Designing a minibinder for a bacterial YgiT-type zinc finger protein

The target was a bacterial YgiT-type zinc finger protein, possibly just one domain of it: MKCVICKSPDIKKKKVQEEIKKGEDIVLIPLEILVCFNCGERYYDRKAMRKIEEAKQRLTKHELQIKEIGKVFLAEAV

The starting binder was: NNFFSEEVEKVYKGYKIIAGIEKDDPSKVYLNVYPEDYEDEEDLPYALFRVKISIKRLKEIVNKALEKAEKENLSFEEFIDIVVEEIRKQ

Modelled complex:
């Protein structure tokens, strides 16, 4: 398998945090996915997609345990 | 069914391309490429592009790339390179 961005064959599984948006909040979901180690391109299989879907559903139902780790701010015009 | 809001699927020179937009997050566009007769769909890796585009625009990108590829008899890799380049411009 070659990376679609940089053509590197160096694509391996890596533990990452996937961003899920909920209103103004960002929730990070732990996943293990393929990542290109040359350019950082992320690759998702159906297992990873189902974990993302499940996390979204649990968030909507207020059934996902989450811990606040930071805040998101909107910068004023530069 | 539930992960993409909508998708586009095309076949060219014995390979299949699937592109879709994540449901409820139009800033996440996914692209997968595999042999048409590939049986292990669960393991197929989808590349993520963090670009905000409409499904109409995604379909236009794929369709125009396919039209060019057929007209110029491009390789499948050349076809995909066009699609990737156009998605990344968004």
């Amino acid at each position: 398998m070659k990376c679609v961005i940089c053509k590197s064959p160096d694509i391996k599984k890596k533990k990452v945090q996937e961003e899920i948006k909920k209103g103004e909040d960002i929730v990070l979901i732990p996943l293990e996915i393929l990542v290109c180690f040359n350019c950082g391109e992320r690759y998702y299989d159906r297992k990873a997609m189902r974990k993302i879907e499940e996390a979204k559903q649990r968030l909507t139902k207020h059934e996902l345990q989450i811990k606040e780790i930071g805040k998101v701010f909107l910068a004023e015009a530069v | 069914n539930n992960f993409f809001s909508e998708e586009v699927e095309k076949v060219y020179k014995g390979y299949k391309i699937i592109a879709g937009i994540e449901k409820d997050d139009p800033s996440k566009v996914y692209l997968n490429v595999y042999p048409e007769d590939y049986e292990d769909e669960e393991d197929l890796p989808y590349a993520l592009f963090r670009v905000k585009i409409s499904i109409k625009r995604l379909k236009e990108i794929v369709n125009k790339a396919l039209e060019k590829a057929e007209k110029e008899n491009l390789s499948f890799e050349e076809f995909i390179d066009i699609v990737v380049e156009e998605i990344r411009k968004q």

Every structure and binding effect described here was predicted by computer rather than measured.

The first variant made two swaps in the binder, E42D and E77D. Glu42, in a loop, had packed against the target's Arg46, shared a backbone hydrogen bond with it and formed a salt bridge to Arg50. Glu77, on the binder's second helix, had paired with the target's Lys2 and Lys7. The variant ranked far lower than the parent sequence, meaning the best design so far. Asp42 kept only the salt bridge, and Asp77 made no lasting contact. Aspartate is one carbon shorter than glutamate, so lost reach was a plausible cause.

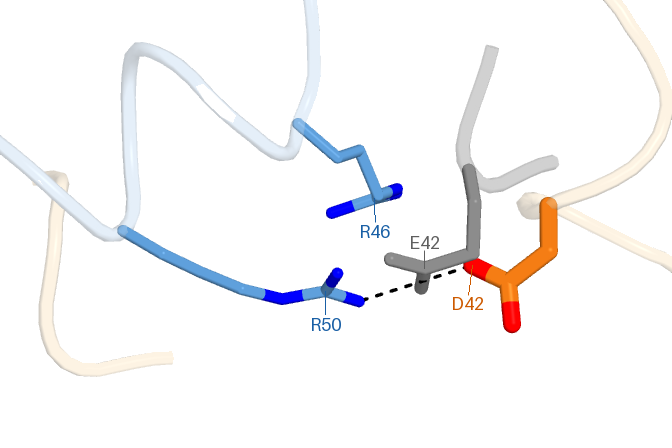
E42D beside the target's Arg46 and Arg50, with the old side chain gray, the new one orange and target residues blue. In every panel, a dashed line is a polar contact in that particular model; the discussion ignores those that don't recur across predictions.

E42D was then tried alone, shortening the residue that met the target's Arg46 and Arg50. It ranked lower. Asp42 retained all of the glutamate's contacts, so these did not explain the drop. The milder penalty suggested that E77D had added to the earlier loss.

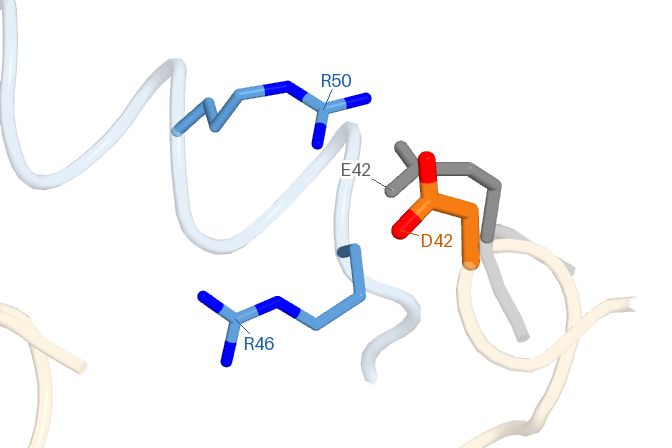
E42D on its own, with the target's Arg46 and Arg50.

Next came F3L with L48E. The binder's Phe3 had rested on Met49, Ile52 and Glu53 of a target helix. Leu48, on the binder's fourth strand, had packed against the target's Tyr44 and hydrogen-bonded through its backbone to Glu41 and Arg42. This pair ranked far lower, and no reliable binding pose emerged. A smaller side chain on the helix or a new charge beside Tyr44 could have been responsible.

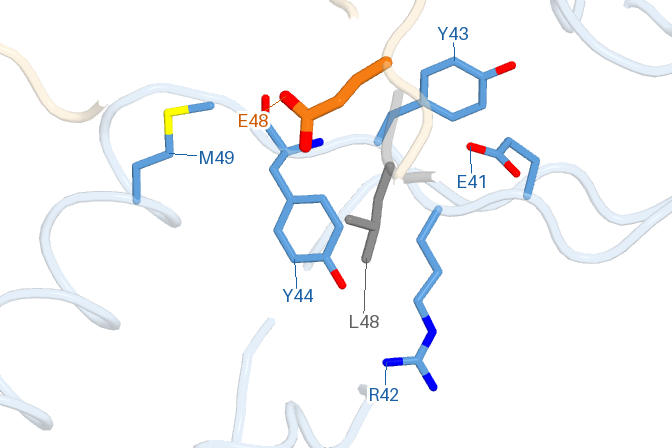
L48E laid onto the parent's pose, near the target's Glu41, Arg42, Tyr43, Tyr44 and Met49.

L48K put a positive charge at the same strand position, where leucine had lain against the target's Tyr44. It was predicted to bind much more weakly, and its placement was uncertain. One possible reason was crowding of positive charges, since the binder's nearby Arg50 already sat close to the target's Arg42.

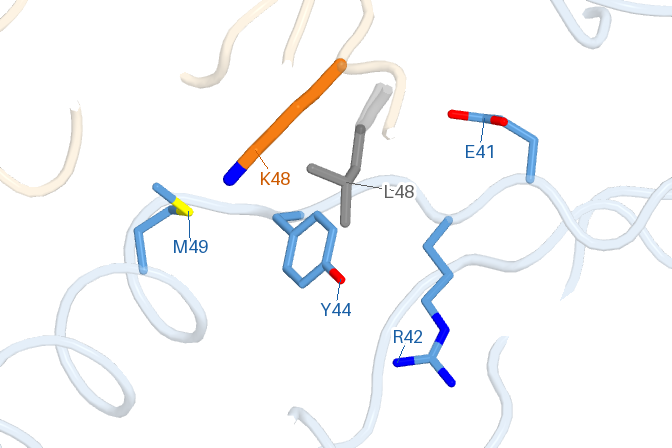
L48K with the target's Glu41, Arg42, Tyr44 and Met49.

N2Y replaced a loop asparagine near the binder's N-terminus that had only grazed the target's Glu53. The ranking fell sharply. No dependable complex was modelled, and so slight an original contact offered little explanation, though a bulky ring might have disturbed the neighboring Phe3.

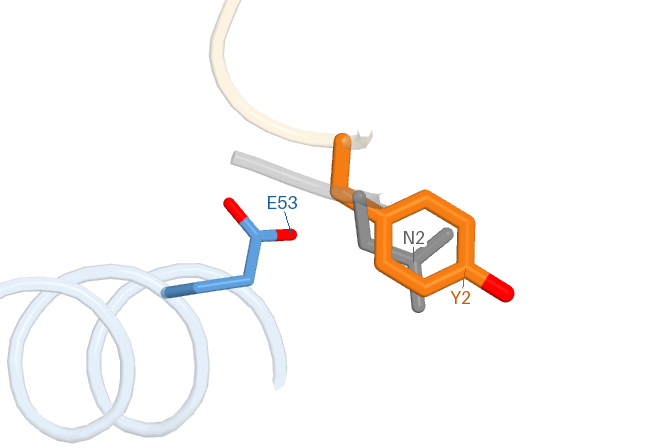
N2Y beside the target's Glu53.

Another variant combined F3L with L44K. The binder's Phe3 had covered the target's Met49, Ile52 and Glu53, while its loop residue Leu44 had just brushed Tyr44 and Asp45. This too ranked far lower, without a trustworthy pose. Both variants carrying F3L had now fared badly, hinting that the aromatic ring mattered, but each also carried a second swap.

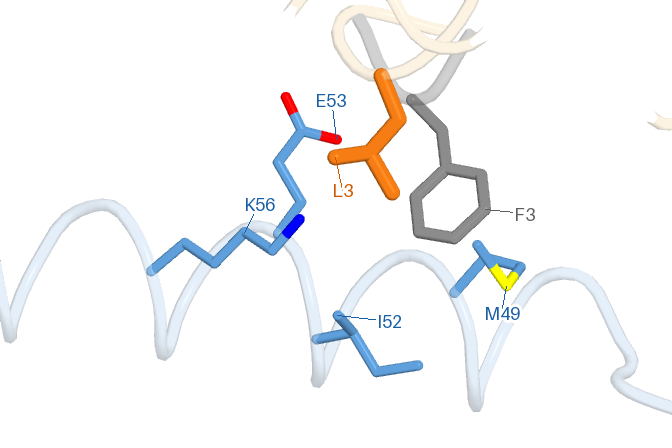
F3L with the target's Met49, Ile52, Glu53 and Lys56.

R50E reversed a charge on the binder's fourth strand, where Arg50 had been close to the target's Arg42. The variant was predicted to bind more tightly and became the parent sequence. Glu50 found no stable partner, so the gain probably came from removing repulsion between the arginines. Elsewhere, the binder's Asp43 no longer sat near the target's like-charged Asp45, while its Lys28 lost a hydrogen bond to the backbone of the target's Glu19.

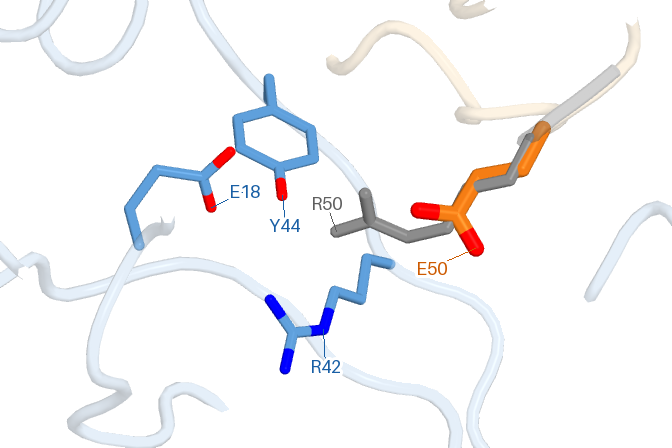
R50E with the target's Glu18, Arg42 and Tyr44.

P45L altered the loop leading into the fourth strand, where proline had packed on the target's Met1, Leu34 and Tyr43. It ranked far below the new parent, and the binder could not be placed with confidence. Proline restricts the backbone, and this version of the binder may have relied on that stiffness.

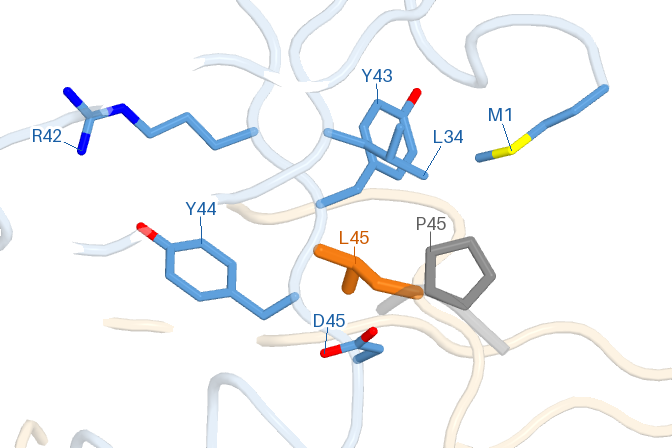
P45L laid onto the parent's pose, near the target's Met1, Leu34, Tyr43 and Asp45.

V33P introduced proline at a binder loop position that had made no consistent contact with the target. It ranked higher and was carried forward alongside R50E. Pro33 packed against the target's Val4, and the binder's neighboring Tyr34 now lay on Met1 and Lys2, hydrogen-bonding to the Lys2 backbone. The proline may have held this segment in a shape suited to the target's N-terminus.

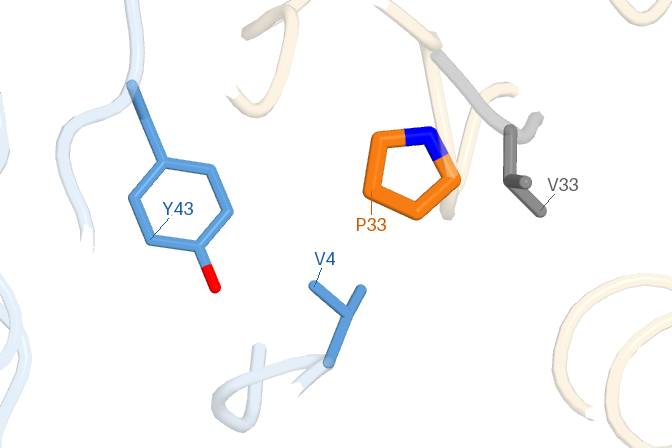
V33P with the target's Val4 and Tyr43.

Y34R then replaced the binder tyrosine that lay on the target's Met1 and Lys2. The ranking was essentially unchanged, and the parent sequence stayed. Arg34 had no regular partner, Pro33 left the target's Val4, and Glu42 lost its backbone bond to the target's Arg46. These contacts seemed dispensable, suggesting that V33P had helped more through backbone shape than through added packing.

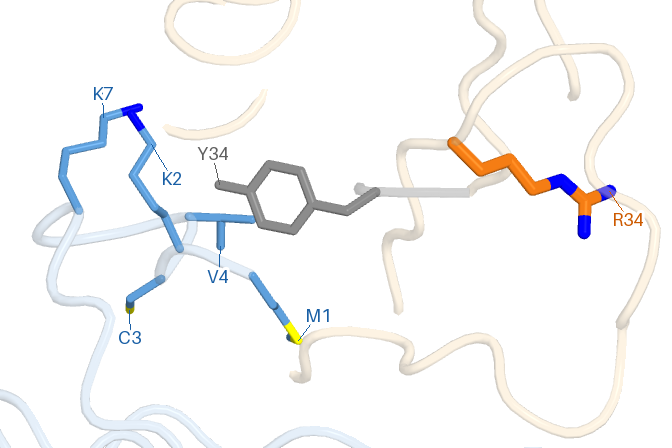
Y34R with the target's Met1, Lys2, Cys3, Val4 and Lys7.

P45L and L48K were next made together. In this parent, Pro45 touched the target's Met1 and Tyr43, and Leu48 packed on Tyr44 while making backbone bonds to Glu41 and Arg42. The combination was predicted to bind more tightly, and both swaps joined the parent sequence. Leu45 contacted the target's Met1, Leu34, Tyr43 and Asp45. Lys48 preserved the backbone bonds and packing, adding a salt bridge to the target's Glu18 and a hydrogen bond to Tyr44, although it lay near the positive Arg42. The binder's Tyr34 also reached the target's Tyr43, while Glu42 lost its backbone bond to Arg46.

Each swap had ranked far lower alone in an earlier parent, so context mattered. Glu50 may have made room for a positive charge at position 48, and Pro33 may have steadied the binder enough to accept Leu45. The swaps might also have depended on each other, so neither could be credited separately.

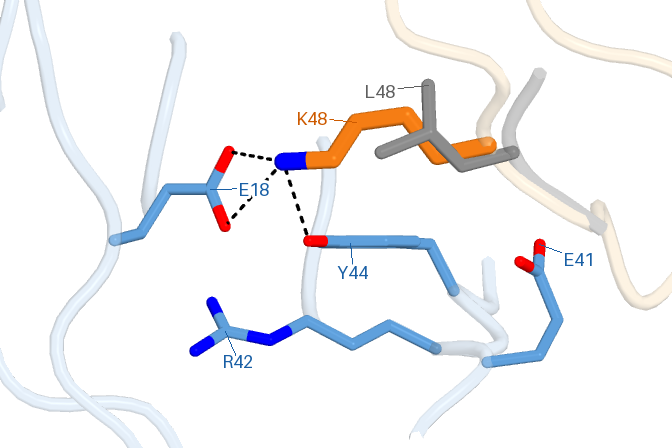
L48K, made together with P45L, beside the target's Glu18, Glu41, Arg42 and Tyr44.

K48P replaced the binder lysine that engaged the target's Glu18, Glu41, Arg42 and Tyr44. Predicted binding was weaker. Pro48 kept only the packing on Tyr44, and the binder's Asp25 and Ser27 lost their hold on the target's Lys21. Proline has neither a backbone NH nor a charge, so it probably cost both strand pairing and the salt bridge.

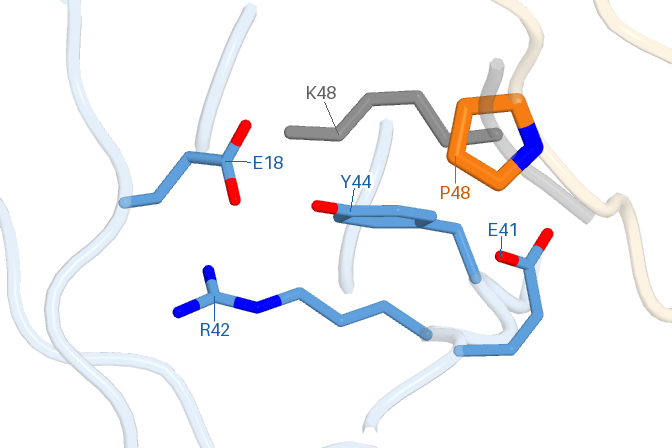
K48P with the target's Glu18, Glu41, Arg42 and Tyr44.

K23A trimmed a binder loop residue whose backbone had hydrogen-bonded to the target's Lys56. It ranked about level with the parent and was not kept. Ala23 made the same bond, as expected for a contact that did not use the side chain.

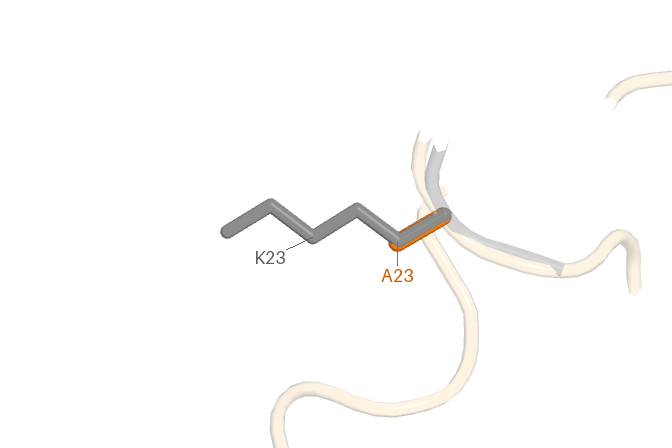
K23A, with no target residue near enough to be drawn.

E42W was paired with Y46L. The binder's Glu42 had packed on the target's Arg46 and formed a salt bridge to Arg50, while Tyr46, on the fourth strand, had shared a backbone bond with the target's Tyr44 and packed on Met49. The ranking hardly moved, and neither swap was adopted. Trp42 only skimmed Arg46, whereas Leu46 kept both of the tyrosine's contacts, although the binder's Phe4 and Tyr30 came off Met49. Apparently leucine could serve at position 46, and the salt bridge was not essential here.

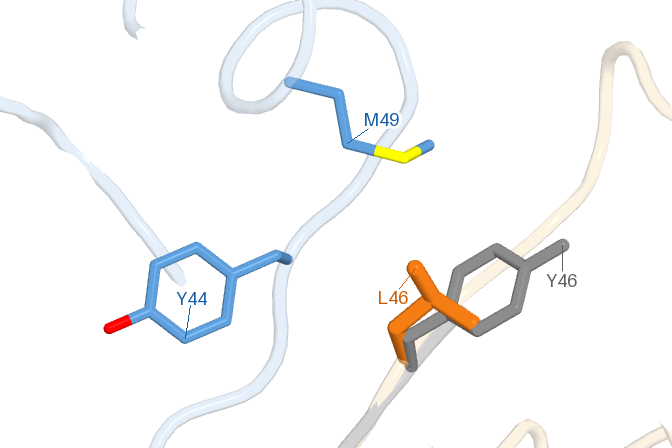
Y46L, made together with E42W, beside the target's Tyr44 and Met49.

L45I changed the branching of the binder side chain that met the target's Met1, Leu34, Tyr43 and Asp45. Predicted binding was about the same, so leucine stayed. Ile45 touched only Met1 and Tyr43, suggesting that these two were the important partners.

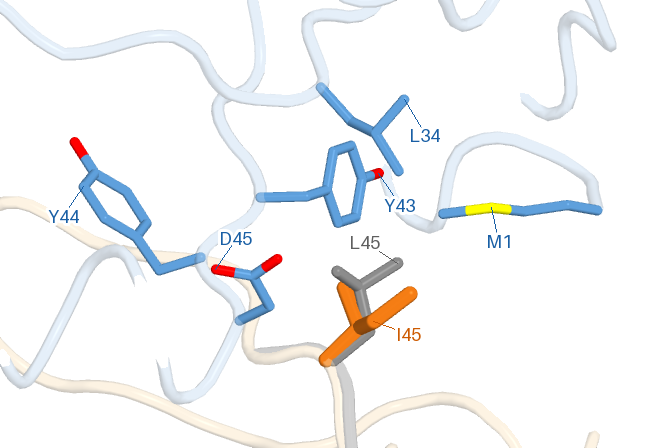
L45I with the target's Met1, Leu34, Tyr43, Tyr44 and Asp45.

N2K and E42I changed the binder asparagine at the edge of the target's Glu53 and the glutamate facing Arg46 and Arg50. This variant ranked much like the parent and was set aside. Lys2 remained in marginal contact with Glu53, Ile42 scarcely reached Arg46, and the binder's Tyr34 lost its packing on the target's Lys2. Position 42 again did without its charge, leaving the earlier cost of aspartate unexplained.

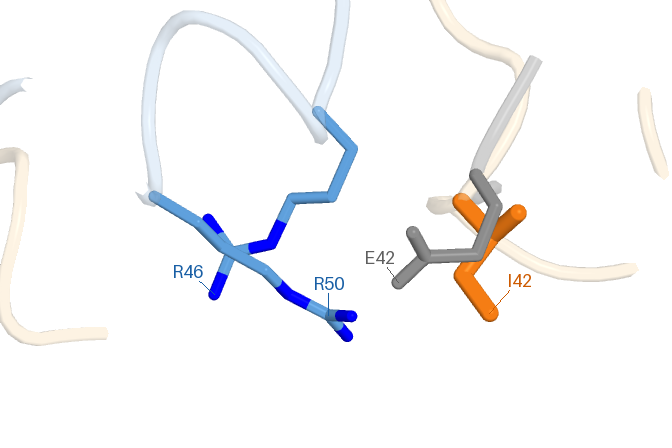
E42I, made together with N2K, beside the target's Arg46 and Arg50.

K48P was also combined with I53L. The binder's Lys48 had engaged the target's Glu18, Glu41, Arg42 and Tyr44, while Ile53, in a loop, had no persistent partner. The pair ranked lower. Leu53 likewise made no lasting contact, Pro48 retained only its Tyr44 packing, and the links to the target's Lys21 disappeared again. The resemblance to K48P alone pointed to proline as the cause.

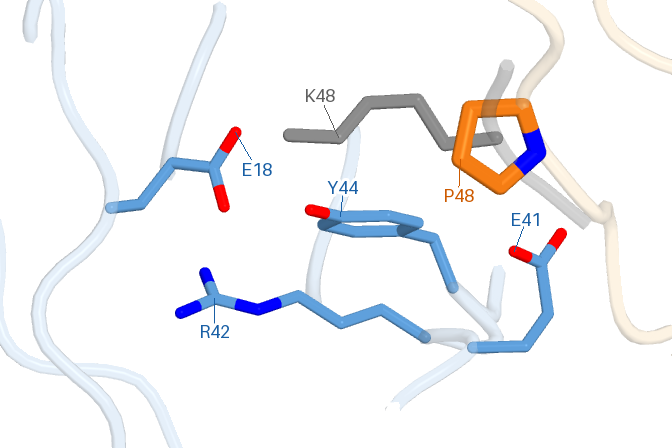
K48P, made together with I53L, beside the target's Glu18, Glu41, Arg42 and Tyr44.

The best design overall carried V33P, P45L, L48K and R50E. It ranked far higher than the starting binder and had a confidently predicted interface.

Its sequence was: NNFFSEEVEKVYKGYKIIAGIEKDDPSKVYLNPYPEDYEDEEDLLYAKFEVKISIKRLKEIVNKALEKAEKENLSFEEFIDIVVEEIRKQ

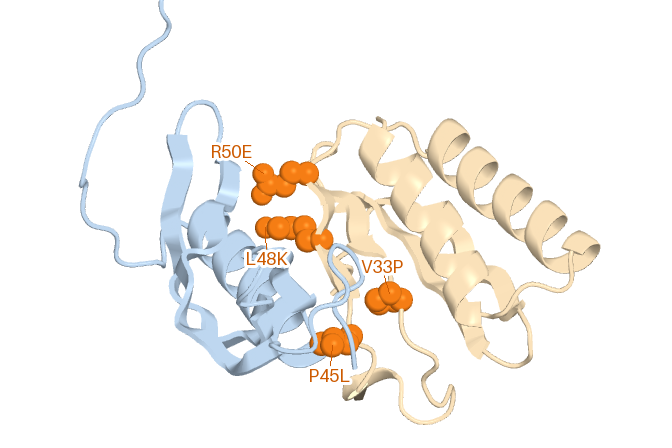
The whole final complex, with the target pale blue, the binder pale orange and the side chains that differ from the start as orange spheres.

The predictions favored a binder that paired its fourth strand with the target's Glu41 to Tyr44, using the backbone at positions 46 and 48. Position 46 appeared to accept tyrosine or leucine against the target's Met49. Position 45 suited leucine or isoleucine against the target's Met1 and Tyr43, and position 48 suited lysine reaching Glu18, but these choices succeeded only together and with Pro33 and Glu50 already present. Proline was favored at binder position 33, and glutamate over arginine at position 50, near the target's Arg42.

Around this core, the predictions supported keeping the binder's Phe3 on the target's Met49 and Ile52, and Glu77 within reach of Lys7, though neither was changed alone. Binder positions 23 and 34 tolerated the swaps tried, as did position 42 apart from aspartate. The choices to avoid were proline at 48, tyrosine at 2, aspartate at 42 and probably at 77, and an arginine at 50 facing the target's own.